# Reshaping a nanobody against methylmalonyl-CoA epimerase

The starting design was a 113-residue nanobody, modelled with its CDR2 loop against methylmalonyl-CoA epimerase from a Euryarchaeota archaeon. All structures and binding effects here, however plausible, were computed and not measured.

Target sequence: MIGPAHHVGIAVKRLEDGVVPYRALGFEPASMEDIPSEGVRAAFLLAGGVQIELLESLRPDGVIARFIERRGEGLHHLAFATDDIRTAMTRLQTGGLELVDTEPRRGAHGRLVAFVHPRTAHGVLIELVQESALSRKPATQRD

Starting binder: DVQLQASGGGSVQAGGSLRLSCVASQNFDFSDEIGWYRQVPGSQRERVALILRGLISYAGSVEGRFTISRDNAKNSIYLQMNNLKPEDSAVYYCRAYDGDDYWGQGTQVTVSS

Co-folded model of the target and the binder:
């Protein structure tokens, strides 16, 4: 139900500076992209089986900009994959975790996301990610 | 030691607006959650709006009508409430969380039709 770790999200002021420590660790960005629907530019790095997402705000009033204003650059969230985000949300809530929203949010590329409040997760902002069923469908010749 | 002072409640007619304010008693450096809750007698306290690590979240019943904001220079958070409806009548509480939980005393909002 909740699958493997999906990514670690890290807030940075500028991607160009943010990548420097990871390059020193031996990791190169696989790609960079603007994600206007989430108000960020992102650099994606693979660290073994885990993706690191460096996030720069496109707007001064965006999520990442607001985070940095209060907490500085650093770890923003840890994400886990799920194939059924609504069932996962219900199970986590029953298990005593507090959700930020009652409904999933729409993210980039048709994915659904939900956040677990850090208050019930030892200070970690946890993200659940349900990838769109259509984002990786090679069955385009029939459907 | 940190105290929150909520104000701005009152009576308005449906369709009206109110702006709630919440001021911390000291320089409050940060919080994992800054938000607004409301409670109708006989019901549990309901989260209306929050700011959490840059995320902003609204209850579905108020989305598009209410706006949470923060003024760091004044150490304050606000709830702008537009197009008020009678079902918005409640005692409104501000909350801050930074490892410890801080609640303001409520401010009454009454919306008459």
């Amino acid at each position: 139900m909740i699958g493997p770790a999906h990514h670690v999200g890290i807030a940075v002021k500028r991607l160009e500076d943010g990548v420097v420590p990871y390059r020193a660790l031996g990791f190169e960005p696989a790609s960079m992209e603007d994600i206007p629907s989430e108000g960020v530019r992102a650099a994606f790095l693979l660290a073994g089986g885990v993706q690191i997402e460096l996030l720069e705000s496109l707007r001064p009033d965006g999520v990442i900009a607001r985070f940095i204003e209060r907490r500085g650059e650093g770890l923003h969230h840890l994400a886990f994959a799920t194939d059924d985000i609504r069932t996962a949300m219900t199970r986590l809530q029953t298990g005593g975790l507090e959700l930020v929203d009652t409904e999933p949010r729409r993210g980039a590329h048709g994915r659904l996301v939900a956040f677990v409040h850090p208050r019930t997760a030892h200070g970690v902002l946890i993200e659940l990610v349900q990838e769109s069923a259509l984002s990786r469908k090679p069955a385009t010749q029939r459907d | 030691d940190v105290q929150l002072q909520a104000s701005g409640g009152g009576s308005v007619q449906a369709g009206g607006s109110l702006r709630l304010s919440c001021v911390a008693s000291q320089n409050f450096d940060f919080s994992d959650e800054i938000g607004w809750y409301r409670q109708v007698p006989g019901s549990q306290r309901e989260r209306v709006a929050l700011i959490l690590r840059g995320l902003i979240s609204y209850a579905g019943s108020v989305e598009g009508r209410f706006t949470i904001s923060r003024d760091n220079a004044k150490n304050s958070i606000y709830l702008q409430m537009n197009n008020l409806k009678p079902e918005d009548s409640a005692v409104y509480y501000c909350r801050a969380y930074d490892g410890d939980d801080y609640w303001g005393q409520g401010t009454q909002v009454t919306v008459s039709s």

Numbering runs sequentially along each chain, not by an antibody scheme. Binder L52, R53 and L55 covered a largely nonpolar target surface including V63, F67, F115, P118 and L125. Around it, binder D32, E33 and R47 formed salt bridges with target R71, R119 and E98, respectively. Each round applied swaps to the reference, the best design so far.

## Round 1: R53D+S57R

The R53D+S57R variant showed reduced predicted binding. Binder R53 had lain against target F67, R71, P118 and L125, hydrogen-bonding to H76 and G123. The shorter D53 turned a like-charge encounter with R71 into a salt bridge but otherwise kept only F67. Binder R57 upgraded serine's hydrogen bond with target D101 to a salt bridge, apparently too little compensation.

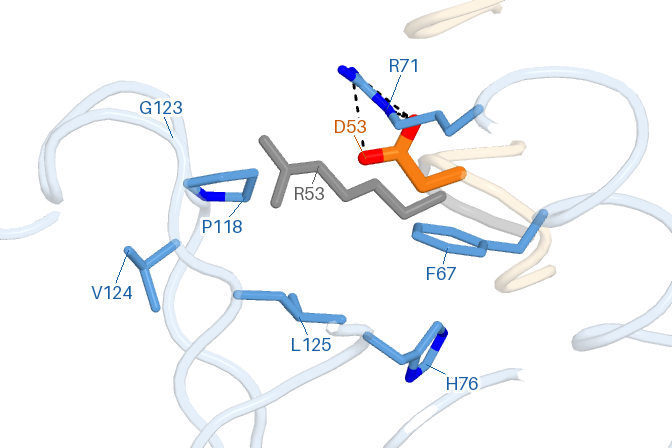
R53D near target F67, R71 and P118, with the old side chain gray, the new one orange and target residues blue. Dashes in these pictures mark polar contacts in a single prediction; the discussion ignores those that don't recur across predictions.

## Round 2: G54P+S57K

With G54P+S57K, the binder was predicted to underperform the reference by far. The backbone of binder G54 had hydrogen-bonded to target R66, and proline may have distorted that loop. No reliable pose emerged, however, so neither swap's contacts could be judged.

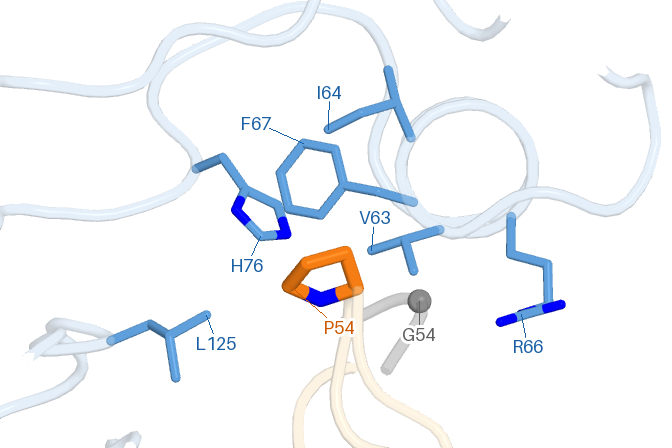
G54P near target R66 and F67, with the variant laid onto the earlier pose.

## Round 3: I34V+L52I

For binding, I34V+L52I presumably made the design superior to the reference. Binder I52 kept leucine's contacts with target H117 and P118 and added V100, suggesting that its branched shape fitted better. Binder position 34 made no steady contact either way, though an indirect effect remained possible. Both swaps were carried forward.

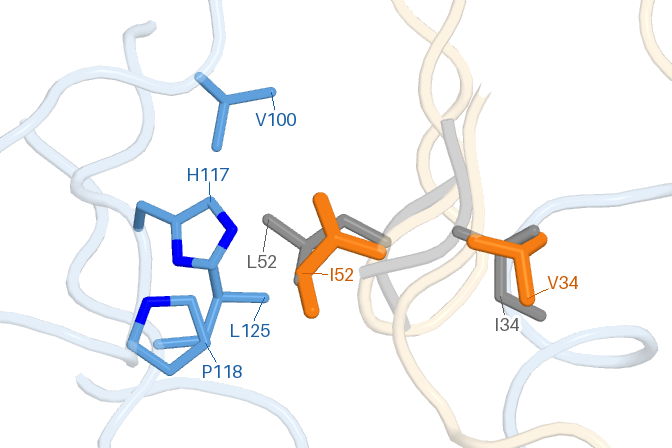
L52I and I34V, with target V100, H117, P118 and L125.

## Round 4: D32R+S57R

The D32R+S57R variant showed sharply reduced predicted binding. Binder R32 replaced a salt bridge to target R71 with a like-charge encounter, beside a spot already occupied by binder R53. This crowding of positive charge plausibly outweighed the salt bridge from binder R57 to target D101.

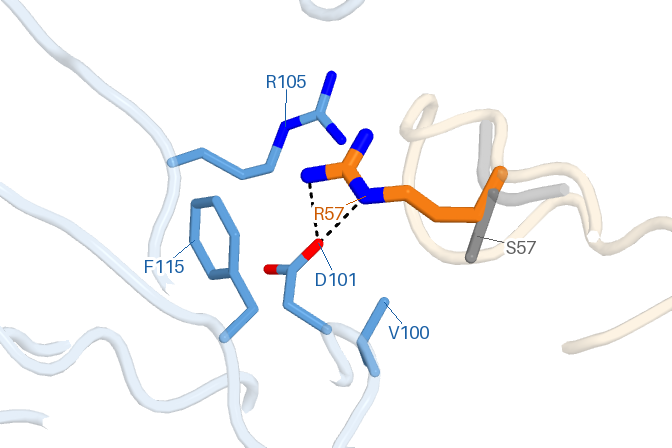
S57R beside target V100, D101 and R105.

## Round 5: S57R+Y97W

Modelled with S57R+Y97W, the binder outperformed the reference. Binder Y97 had rested only on target R119, whereas tryptophan's larger ring also covered H117 and P118. Binder R57 paired with target D101 and lay against R105 despite their shared charge. The broader packing and the ion pair may both have helped, and this variant became the reference.

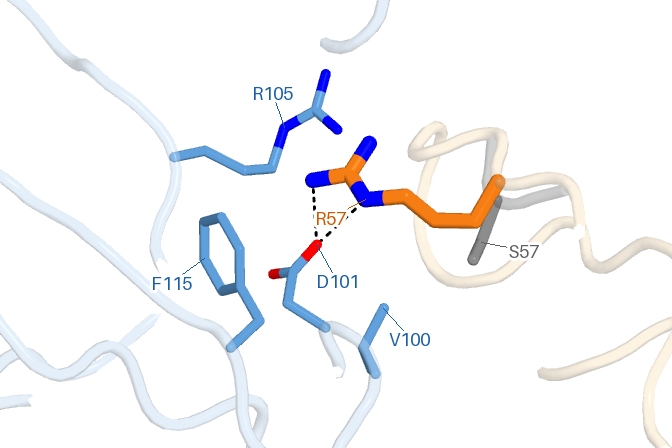
S57R with target D101, R105 and F115.

## Round 6: S31M+I56T

S31M+I56T was expected to leave the binder inferior to the reference. Binder position 31 only grazed the target, whether serine or methionine. Binder I56 had leaned on target R66, which the smaller threonine hardly reached. That lost packing may have mattered, despite new salt bridges elsewhere.

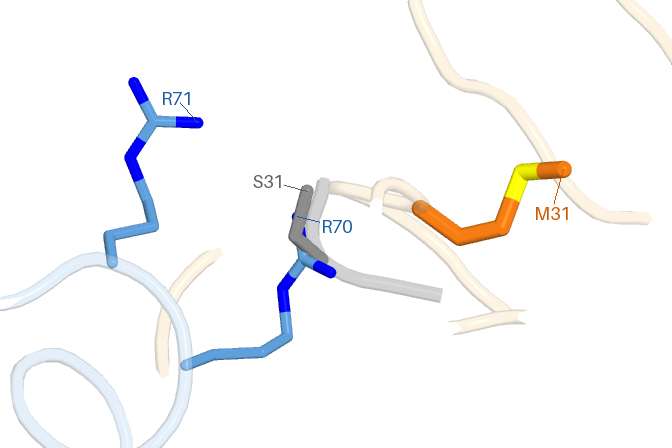
S31M near target R70 and R71.

## Round 7: E33A+I52F

The E33A+I52F variant showed much weaker computed binding. Alanine removed binder E33's salt bridge to target R119 and most of its contact with H117. Binder F52 additionally reached target L125, but neighboring binder R53 lost its hold on R71, H76 and P118. Either the missing charge or the bulky ring could have been responsible.

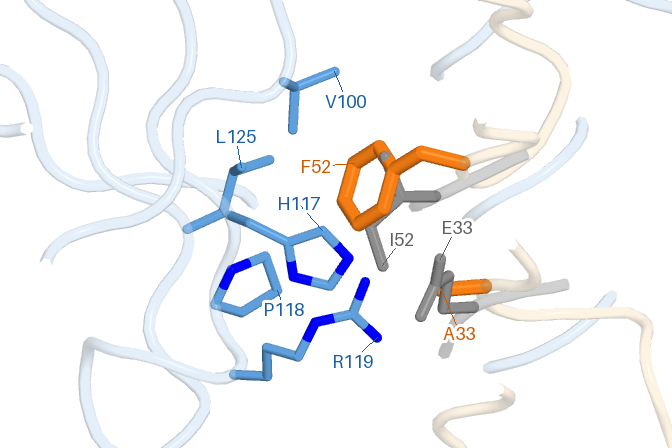
I52F and E33A, with target V100, H117, P118 and R119.

## Round 8: R57L+R95Y

With R57L+R95Y, the binder fell far below the reference in predicted binding. Binder Y95 replaced a like-charge contact with a hydrogen bond to target R119, seemingly a good exchange. Binder L57 touched target V100 and R105 but could not pair with D101, a plausible source of the decline.

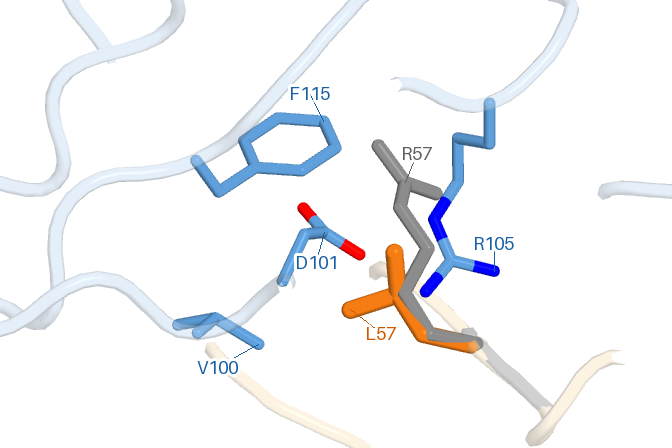
R57L near target V100, D101 and R105, with the old binder laid onto the new pose.

## Round 9: I56H+R95G

I56H+R95G presumably made the design a poorer binder than the reference. Binder H56 stayed against target R66 and added a hydrogen bond. Binder G95 shed arginine's repulsion with target R119, but also its packing, and binder L55 slipped off target L125. The lost surface may have outweighed the electrostatic gains.

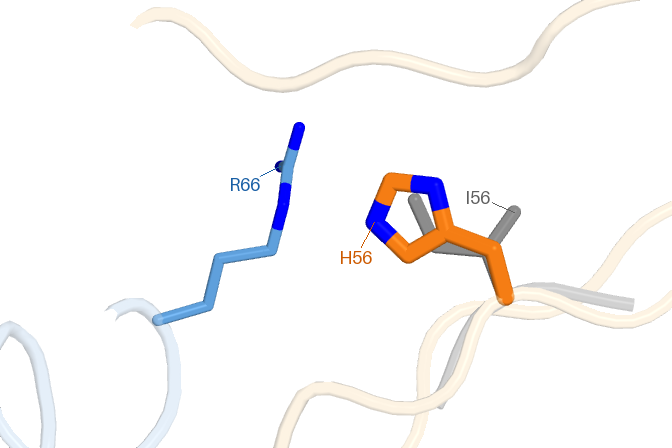
I56H beside target R66.

## Round 10: D32Y+R57P

The D32Y+R57P variant showed greatly reduced predicted binding. Binder Y32 made no steady contact, and P57 touched only target V100, so their predecessors' salt bridges to R71 and D101 disappeared. Binder E33 switched to target R71, abandoning R119. The charge network thus appeared depleted.

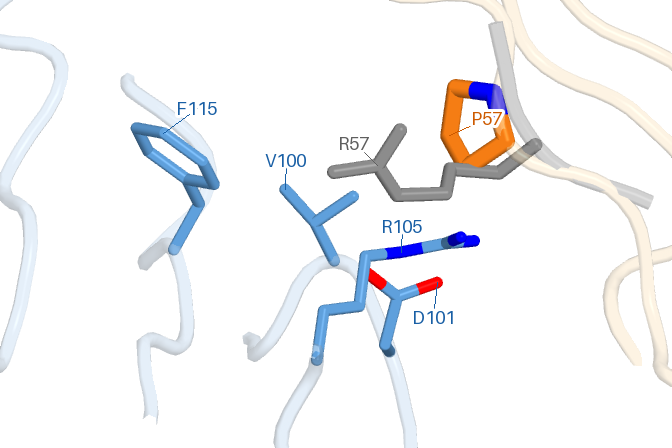
R57P near target V100, D101 and R105.

## Round 11: G54V+L55I

Modelled with G54V+L55I, the binder underperformed the reference badly and had no trustworthy pose. Binder G54 had bonded to target R66 while L55 nestled against V63, F115 and L125. Two adjacent beta-branched residues might have strained the loop, but contacts could not confirm this.

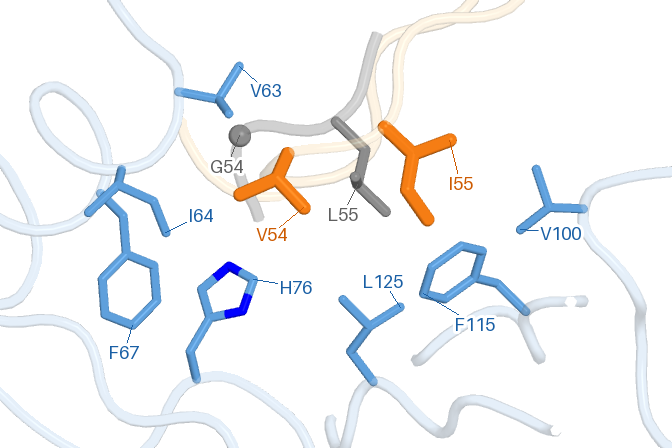
L55I and G54V, with target V63, F67, F115 and L125.

## Round 12: E33S+R57T

In predicted binding, E33S+R57T was inferior to the reference. Binder S33 and T57 hydrogen-bonded to target H117 and D101, respectively, but the salt bridges from these positions to R119 and D101 were gone. Neutral hydroxyls seemed incomplete substitutes, even with new ion pairs elsewhere.

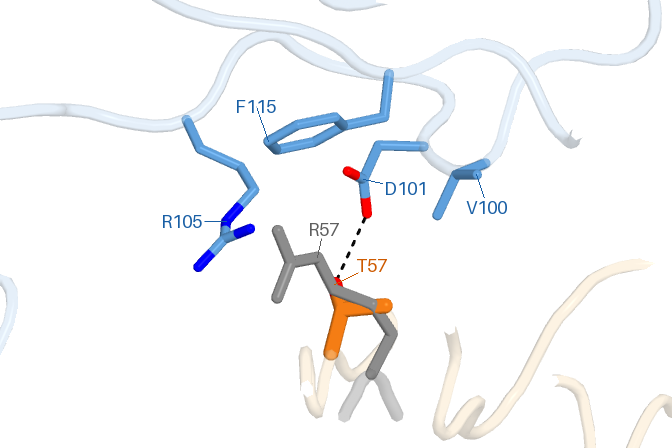
R57T beside target D101 and R105.

## Round 13: E33W+R57Q

The E33W+R57Q variant showed a steep drop in computed binding. The swaps removed the binder charges that had paired with target R119 and D101, and added bulk near H117. Without a dependable pose, these remained only possible causes.

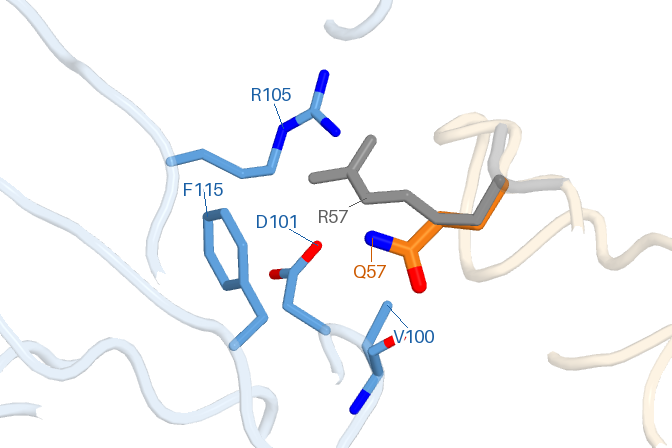
R57Q near target D101 and R105, with the variant laid onto the earlier pose.

## Round 14: R57D+W97Y

With R57D+W97Y, the binder was expected to trail the reference by a wide margin. Binder D57 faced target D101 with the same charge, while binder Y97 kept R119 but lost H117 and P118. Both changes probably hurt, in unknown proportion.

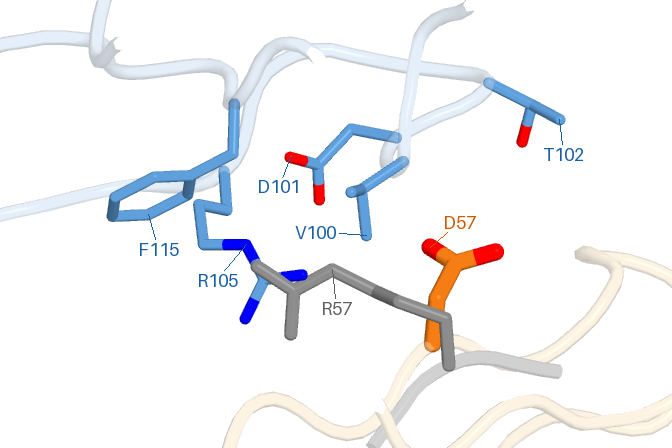
R57D near target V100, D101 and R105.

## Round 15: S31R+L55R

S31R+L55R presumably made the binder far inferior to the reference. Binder R31, like serine, merely brushed target R70 and R71. Binder R55 gained a salt bridge to target E38 and kept V63 and F115, but lost L125. Placing a charge in this nonpolar patch may have cost more than the bridge returned.

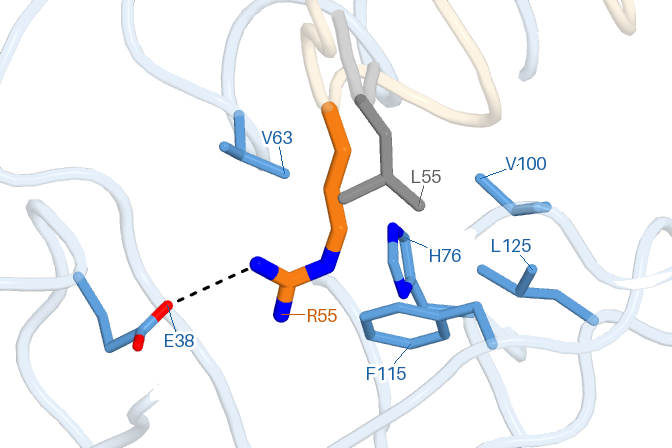
L55R with target E38, V63, F115 and L125.

## Round 16: D32R+R53D

The D32R+R53D variant showed improved predicted binding and became the reference. Binder D53 took over the salt bridge to target R71 while retaining F67, L125 and a backbone bond to H76. Binder R32 assumed much of R53's former role, lying against target R71 and P118 and hydrogen-bonding to the G123 backbone. Each swap had appeared in a losing variant in round 1 or 4. Together they preserved one acid and one arginine near target R71, suggesting mutual dependence, although those earlier backgrounds also differed elsewhere.

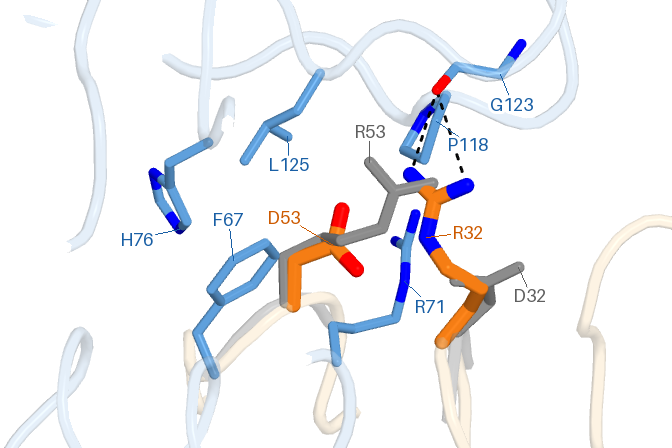
R53D and D32R, with target F67, R71, P118 and G123.

## The final design

The best design carried D32R+I34V+L52I+R53D+S57R+Y97W. Its predicted binding was far better than that of the start, and its interface was modelled with confidence.

Final binder: DVQLQASGGGSVQAGGSLRLSCVASQNFDFSREVGWYRQVPGSQRERVALIIDGLIRYAGSVEGRFTISRDNAKNSIYLQMNNLKPEDSAVYYCRAWDGDDYWGQGTQVTVSS

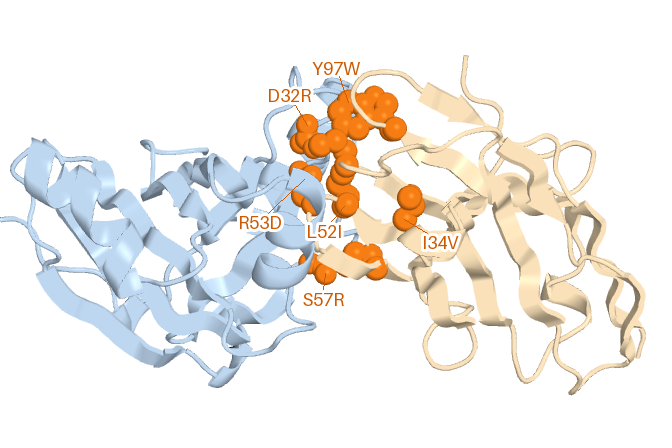
The final complex, with the target pale blue, the binder pale orange and side chains that differ from the start as orange spheres.

## What the predictions favored

Because swaps came in pairs, each single-position preference remained an inference. At the center, the predictions favored nonpolar binder side chains: I52 on target V100, H117 and P118, L55 on V63, F115 and L125, and the broad ring of W97 across H117, P118 and R119. Binder G54 and I56 held target R66.

Around this core, they favored matched charges: binder E33 for target R119, binder R57 for target D101, and binder D53 for target R71, with binder R32 alongside. Like-charge neighbors seemed tolerable where an arginine also packed against the target, as at binder positions 32, 57 and 95.

The predictions disfavored variants that replaced binder G54, put a charge at 55, neutralized 33 or 57, made 57 acidic, or gave 32 and 53 the same charge. An added salt bridge or hydrogen bond often failed to compensate when packing was lost.